# Shaping a nanobody against a helical patch of a SnoaL-like protein

An exposed aspartate sits in the middle of this site, on a helix that also presents a glutamate and several hydrophobic side chains. The target is a SnoaL-like protein from an unclassified Paraburkholderia, and the binder is a 112-residue nanobody. All structures and binding outcomes here are computed rather than measured.

Target sequence: MEKDSTFDQLLSKQALHELVTLYGRAADRGDAGLFASAYHPDATVVSGSYTGPASEFVDLAIGWVRAKVRTYHQFSNELFAVRGDEAIGECYCLCVATQLIDGVPMDNLSGGRYLDRFERRNGIWKFSHRTFVLDWVIEQPSNSKKYPGPRGDWAPHDLVYQHWAAFSNIHGEGNE

Starting nanobody: EVQLVESGGGLVQAGGSLRLSCVASGITSDLRGMAWYRQPPGNERDWVATIGKKSAIYADSVKGRFTVSRDNAKNTLYLQMNSLEPEDTATYYCWDIYRNIWGQGTLVTVSS

Here is the predicted structure of the unmutated complex.
Amino acid sequence: MEKDSTFDQLLSKQALHELVTLYGRAADRGDAGLFASAYHPDATVVSGSYTGPASEFVDLAIGWVRAKVRTYHQFSNELFAVRGDEAIGECYCLCVATQLIDGVPMDNLSGGRYLDRFERRNGIWKFSHRTFVLDWVIEQPSNSKKYPGPRGDWAPHDLVYQHWAAFSNIHGEGNE
Amino acid sequence: EVQLVESGGGLVQAGGSLRLSCVASGITSDLRGMAWYRQPPGNERDWVATIGKKSAIYADSVKGRFTVSRDNAKNTLYLQMNSLEPEDTATYYCWDIYRNIWGQGTLVTVSS
């Protein structure tokens, strides 16, 4: 595929969209392998009080996420600009992080934006840099009542993992 | 077979110190992110601290009193606990984040 052709632009933006989407799943399932796979080895992150290598951030963030009752990330309002093997983007994020504070479940609902740089290396797009900018936050007691039906869980137990396996896992992993 | 084994727990008076160890065996590659959790009697496991390759983050309840560290040559994770309080009484577990493997825990009892 010729770089920067109309078709390459469209395919690249779709790949960047899926990268952003899978990042959210990796965080919300506490899936360290998937989370790490989103970044190039030399990528960097600015998020909250953290500034540094993405490899360090992945380890810290997954530990932090798995300490929560749950997290839930929703991404939207995506814009991407692609130039050859480099790209930048932005997206909006709504996130709920639920944790116990003195035994009481509290929801931290936040809105913010990711300001991203991407690189395509060996045909694969990944983050080279990610900055999170917090715009607002609401904290409130969480609803303690449970609803019937399937619930979210951590990797590998969440239903999403068997869901994709049923489609013969076209992401390149072997069967079984 | 990969295993994590915690040690160093015991009975200590309030204001005292303990150092916990977590030894990983059967590991064929380097340890990545590691964490300490604790489970107070009759309660859920609570996060204590997480350590990456170069840095660490702590729960607010232990910040300034506990220090996590690692010796990669020995595949060992440490938790130095100072200024212990009765509320720190719990079974302490180590967790290998990337492999999703837990140890069996070591009991710490802090008496007043």

Numbering is sequential along each chain, with no antibody scheme. The aspartate is target D59, which initially forms a salt bridge with binder R32 and a hydrogen bond with the backbone of binder G33, both in CDR1. CDR2 meets target E56 and L60, while CDR3 reaches target A32, G33, I62 and R66. Both chains have a G33.

## Candidate 1: K54->N + I57->T

After K54->N + I57->T, the binder is predicted to lose affinity relative to the starting design, our first baseline. In CDR2, the K54 backbone hydrogen-bonds to target E56, and I57 rests on target L60. Threonine would offer that leucine less hydrocarbon, but the variant cannot be placed reliably and either mutation could be responsible. Neither is kept.

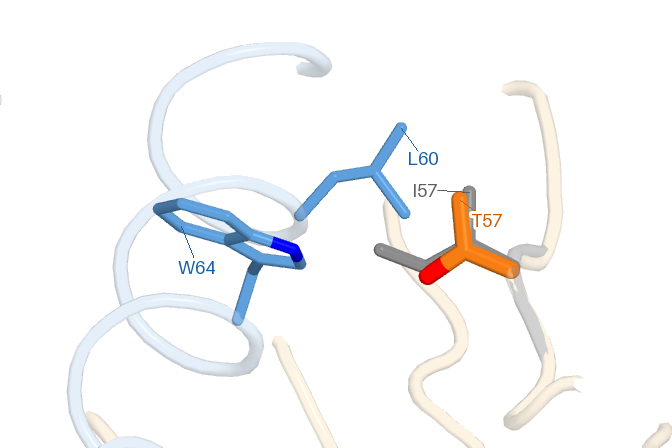
Binder I57->T overlaid on the earlier pose near target L60 and W64, with the old side chain gray, the new one orange and target residues blue. Only one of the repeated predictions is pictured each time, with dashes for its possible hydrogen bonds; a bond that most other predictions lack is treated as absent in the text.

## Candidate 2: S55->G

Incorporating S55->G is expected to reduce affinity. This CDR2 serine bonds to target E56 through both backbone and hydroxyl, whereas the variant has no dependable binding geometry. Glycine removes the hydroxyl and may loosen the turn around the carboxylate. S55 stays.

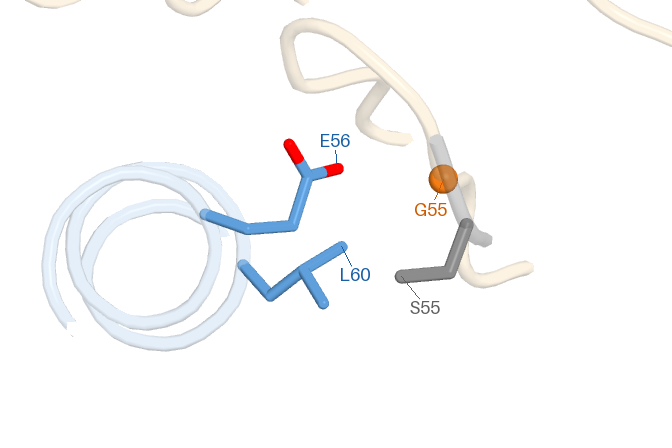
Binder S55->G beside target E56 and L60.

## Candidate 3: G52->A

The G52->A variant shows greatly improved predicted binding and becomes the baseline. Glycine at this CDR2 position only grazes target E56, D59 and L60, while alanine packs against all three. The methyl probably fills a small gap, and it may also stiffen the loop.

Elsewhere, binder Y98 gains a hydrogen bond to D59. Binder R32 stops packing against D59, and framework Y37 loses its bonds to the backbone of target G63 and A67.

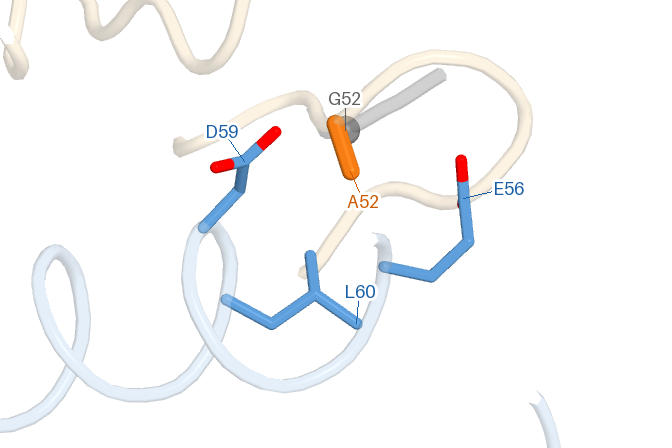
Binder G52->A with target E56, D59 and L60.

## Candidate 4: G33->Q + Y98->H

In this model, G33->Q + Y98->H appears to leave the nanobody much worse at binding. In the baseline, binder G33 bonds to D59 through its backbone, while Y98 in CDR3 covers target A32, G33, A36 and D59. No credible pose remains. Glutamine may crowd the aspartate, and histidine offers a smaller, more polar ring, but the effects cannot be separated. The baseline stands.

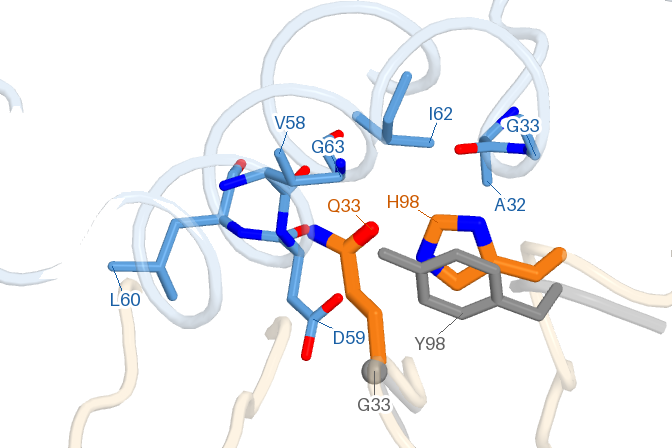
Binder G33->Q + Y98->H overlaid on the earlier pose, near target A32, G33, D59 and I62.

## Candidate 5: G33->I + I57->P

The binder with G33->I + I57->P is expected to bind far less avidly than the baseline. Its placement is too uncertain to follow G33's bond to target D59 or I57's contact with target L60. A branched side chain could obstruct CDR1's close approach, and proline could distort the CDR2 backbone. Both are dropped.

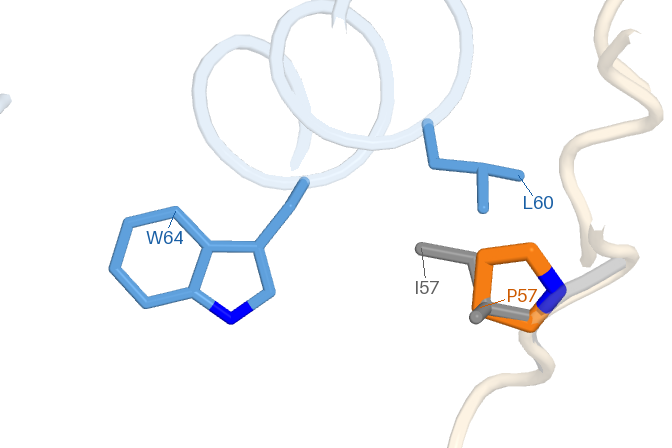
Binder I57->P overlaid on the earlier pose beside target L60 and W64.

## Candidate 6: G33->R + A52->N

Per the model, G33->R + A52->N probably impairs recognition severely. Both original residues are small and lie against target D59, with A52 also touching E56 and L60. Arginine might seem a natural partner for this acidic patch, yet no convincing complex emerges. I suspect a lack of room at one or both positions. G33 and A52 remain.

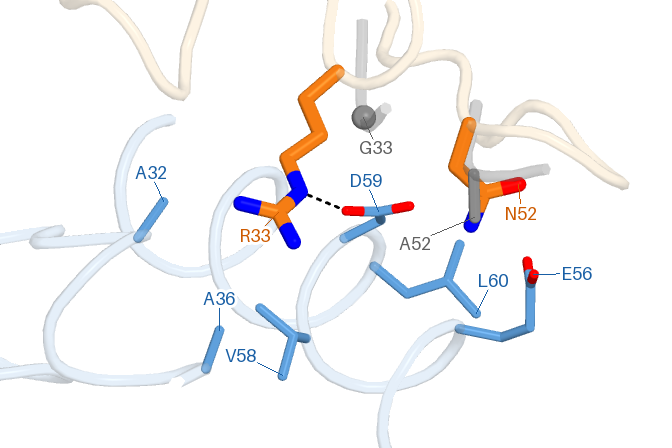
Binder G33->R + A52->N among target residues including E56, D59 and L60.

## Candidate 7: K53->T

After K53->T, predicted affinity is about level with the baseline. The backbone bond from this CDR2 position to target E56 survives, and threonine adds a side-chain bond to the same glutamate. That extra bond may only repay the cost of displacing water. K53 is retained.

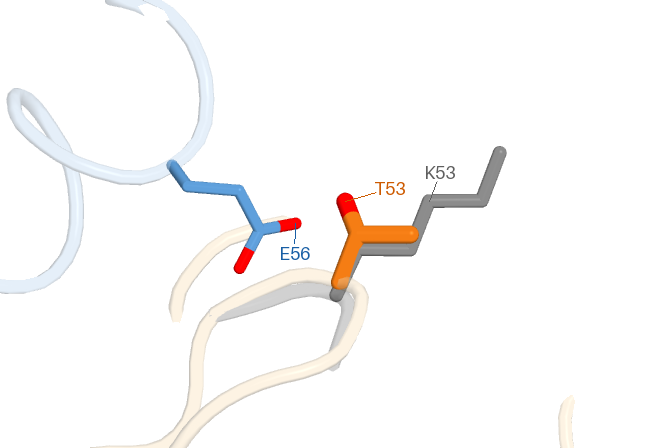
Binder K53->T next to target E56.

## Candidate 8: I97->Q + Y98->W

Incorporating I97->Q + Y98->W gives a large boost in computed affinity, and both enter the baseline. In CDR3, glutamine keeps isoleucine's contact with target I62 and adds a hydrogen bond to the D59 backbone. Tryptophan still covers target A32, G33 and A36, though here it lacks tyrosine's contacts with D59. Binder R32 packs against D59 again.

Alanines and glycine make a flat surface that plausibly suits a broad indole, but this candidate alone cannot divide the credit.

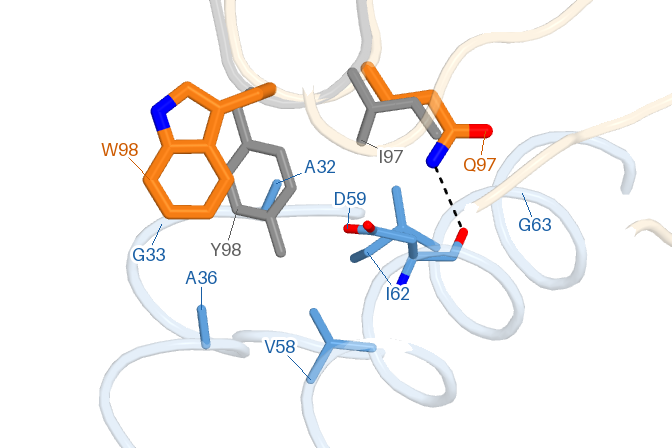
Binder I97->Q + Y98->W with target A32, G33, A36, D59 and I62.

## Candidate 9: R32->K + Q97->L

The R32->K + Q97->L variant shows improved modelled binding and becomes the baseline. Lysine only brushes target D59, giving up arginine's salt bridge and packing. Leucine trades glutamine's hydrogen bond for packing against D59 as well as target I62, and binder S55 now leans on target L60. Nonpolar fit may be worth more here than the polar contacts surrendered.

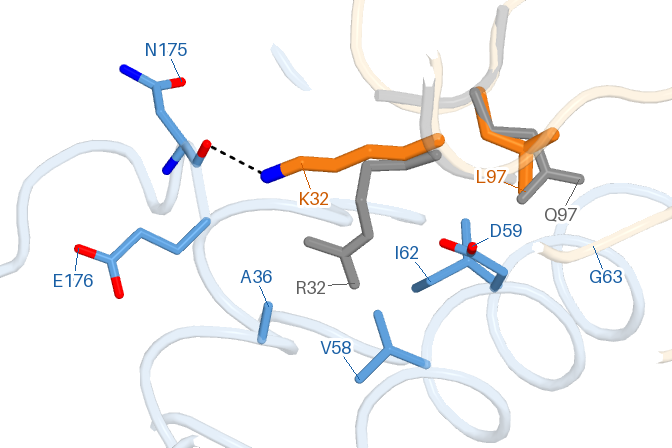
Binder R32->K + Q97->L near target A36, D59 and I62.

## Candidate 10: G33->S + L97->R

In this model, G33->S + L97->R appears to make binding much worse, and the pair is discarded. With no trustworthy pose, the fate of G33's bond to target D59 and L97's packing against D59 and I62 is unclear. Arginine would put a charge on a hydrophobic contact, and even serine may be too large at binder position 33.

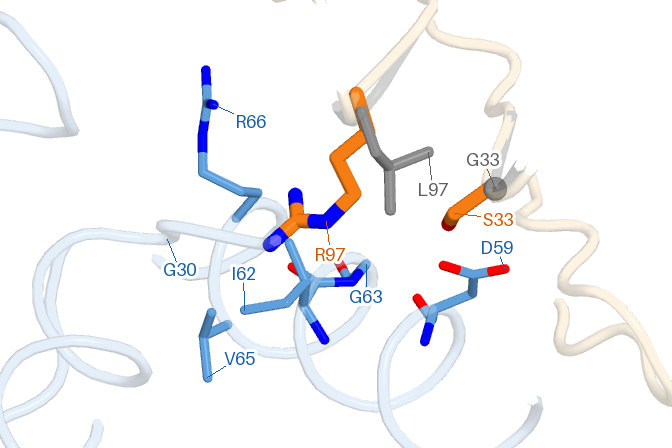
Binder G33->S + L97->R overlaid on the earlier pose near target D59, I62, G63 and R66.

## Candidate 11: L97->Q

The binder with L97->Q is predicted to bind less avidly than the baseline. Glutamine recovers its bond to the target D59 backbone and still touches I62, but leucine's packing against D59 goes, as does binder S55's against L60. This reversal isolates position 97 and favors leucine, perhaps because burying an amide costs more than one hydrogen bond returns. L97 stays.

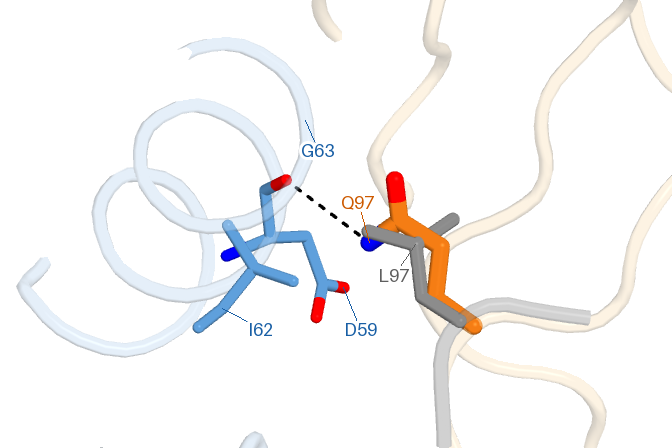
Binder L97->Q beside target D59, I62 and G63.

## Candidate 12: I57->Y + W98->S

Per the model, I57->Y + W98->S probably weakens recognition greatly. In the current baseline, W98 covers target A32, G33 and A36 and also hydrogen-bonds to D59, while I57 sits against target L60. The variant finds no well-defined pose. Serine cannot cover the indole's footprint, and tyrosine may be too bulky beside L60. Neither is adopted.

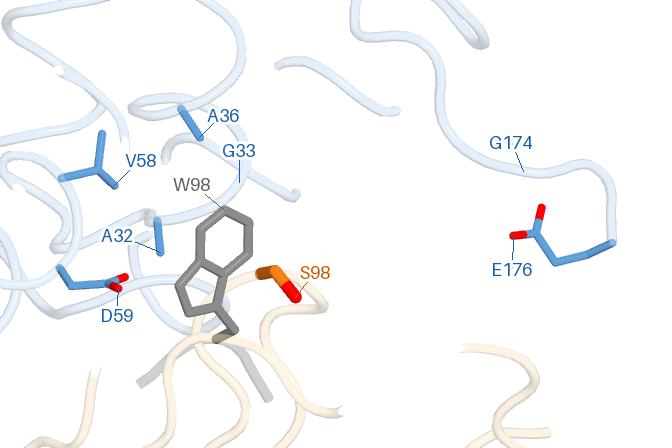
Binder W98->S with target A32, G33, A36 and D59.

## Candidate 13: I57->M

After I57->M, the binder shows a loss in computed affinity. Methionine keeps the contact with target L60 and even reaches target W64, so the contacts do not explain the result. Ordering a more flexible side chain is one possible cost. I57 is kept.

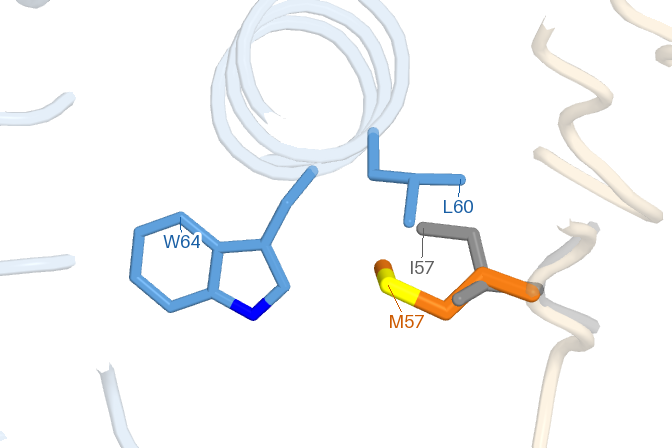
Binder I57->M beside target L60 and W64.

## Candidate 14: A56->I + I57->D

Incorporating A56->I + I57->D is predicted to reduce affinity sharply. CDR2 position 56 hardly reaches target L60 with either side chain, and aspartate at 57 merely skims L60 and W64. Replacing hydrophobic packing with a charge is a likely cost, although the pair does not isolate it. New packing of binder T50 against L60 and S55 against E56 fails to compensate, and the baseline holds.

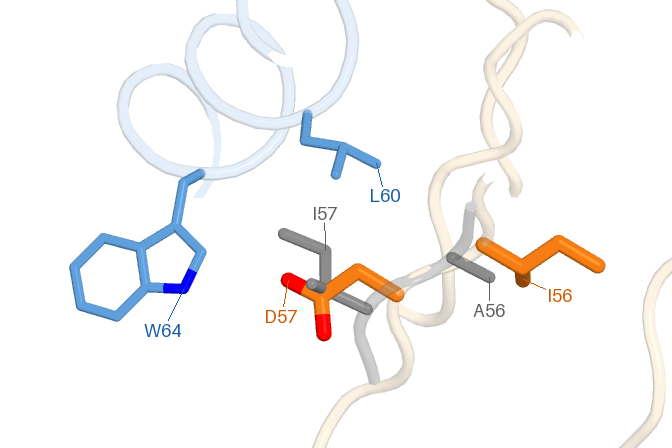
Binder A56->I + I57->D near target L60 and W64.

## Candidate 15: K32->R + W98->Y

The K32->R + W98->Y variant shows reduced predicted binding. Arginine returns without its salt bridge, only grazing target A36 and D59. Tyrosine keeps tryptophan's partners and hydrogen bond, and adds packing against D59, so the contacts offer no clear reason. The larger ring may cover the flat patch better, but the two mutations are confounded. K32 and W98 remain.

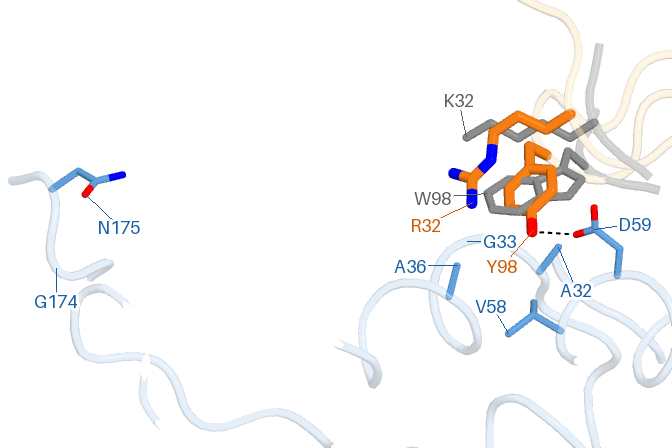
Binder K32->R + W98->Y with target A32, G33, A36 and D59.

## Candidate 16: K53->Y + I57->L

In this model, K53->Y + I57->L appears to leave binding far weaker. Tyrosine preserves the backbone bond to target E56, but leucine loses most of isoleucine's contact with target L60. That suggests shape matters at 57 as well as hydrophobicity, though a penalty from tyrosine cannot be excluded. Neither is carried forward.

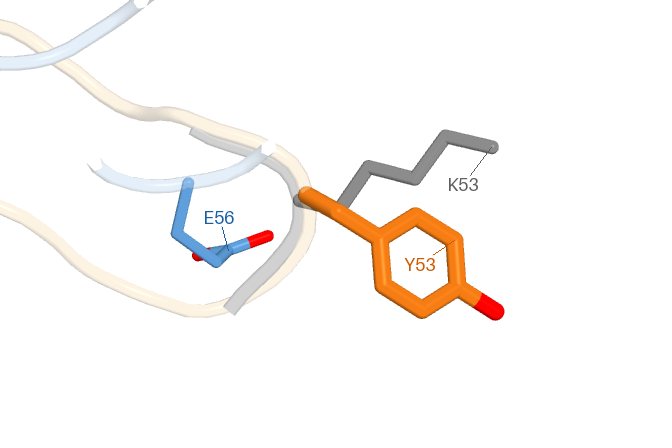
Binder K53->Y next to target E56.

## The resulting design

The best design is candidate 9, which carries R32->K + G52->A + I97->L + Y98->W relative to the start. It is predicted to bind far better than the starting nanobody, and its interface is modelled with confidence.

Final sequence: EVQLVESGGGLVQAGGSLRLSCVASGITSDLKGMAWYRQPPGNERDWVATIAKKSAIYADSVKGRFTVSRDNAKNTLYLQMNSLEPEDTATYYCWDLWRNIWGQGTLVTVSS

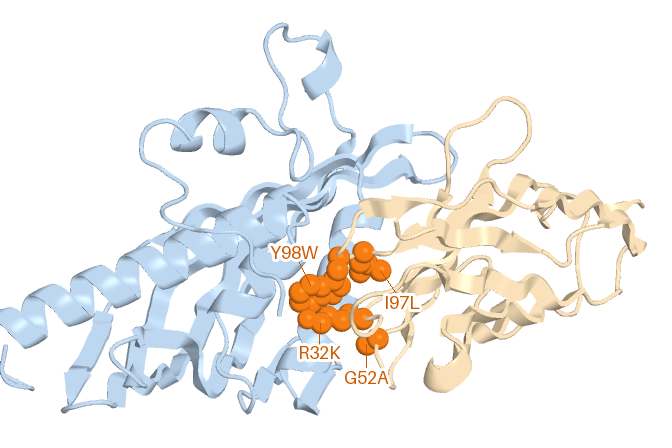
The final complex, with the target pale blue, the binder pale orange and side chains that differ from the start as orange spheres.

## What this target wants

The predictions favor meeting the two acidic residues with hydrogen bonds and close packing. Target E56 takes the backbone of binder residues 53 to 55 and the S55 hydroxyl. Target D59 takes the binder G33 backbone and W98, and a salt bridge from position 32 appears dispensable.

Around these, they favor fitted hydrophobic side chains: alanine at 52 against the helix, isoleucine at 57 on target L60, and leucine at 97 on target D59 and I62. Tryptophan at 98 seems to suit the alanine and glycine patch, though it is never tested alone. Binder Y37, W47, T50 and W95 complete the interface around target G63, R66 and A67.

The predictions argue against removing the S55 hydroxyl, putting a polar residue in place of L97, or shrinking the ring at 98. Every candidate that replaces binder G33 or I57 also fares worse, although only I57->M is a single mutation, so both positions are best left alone.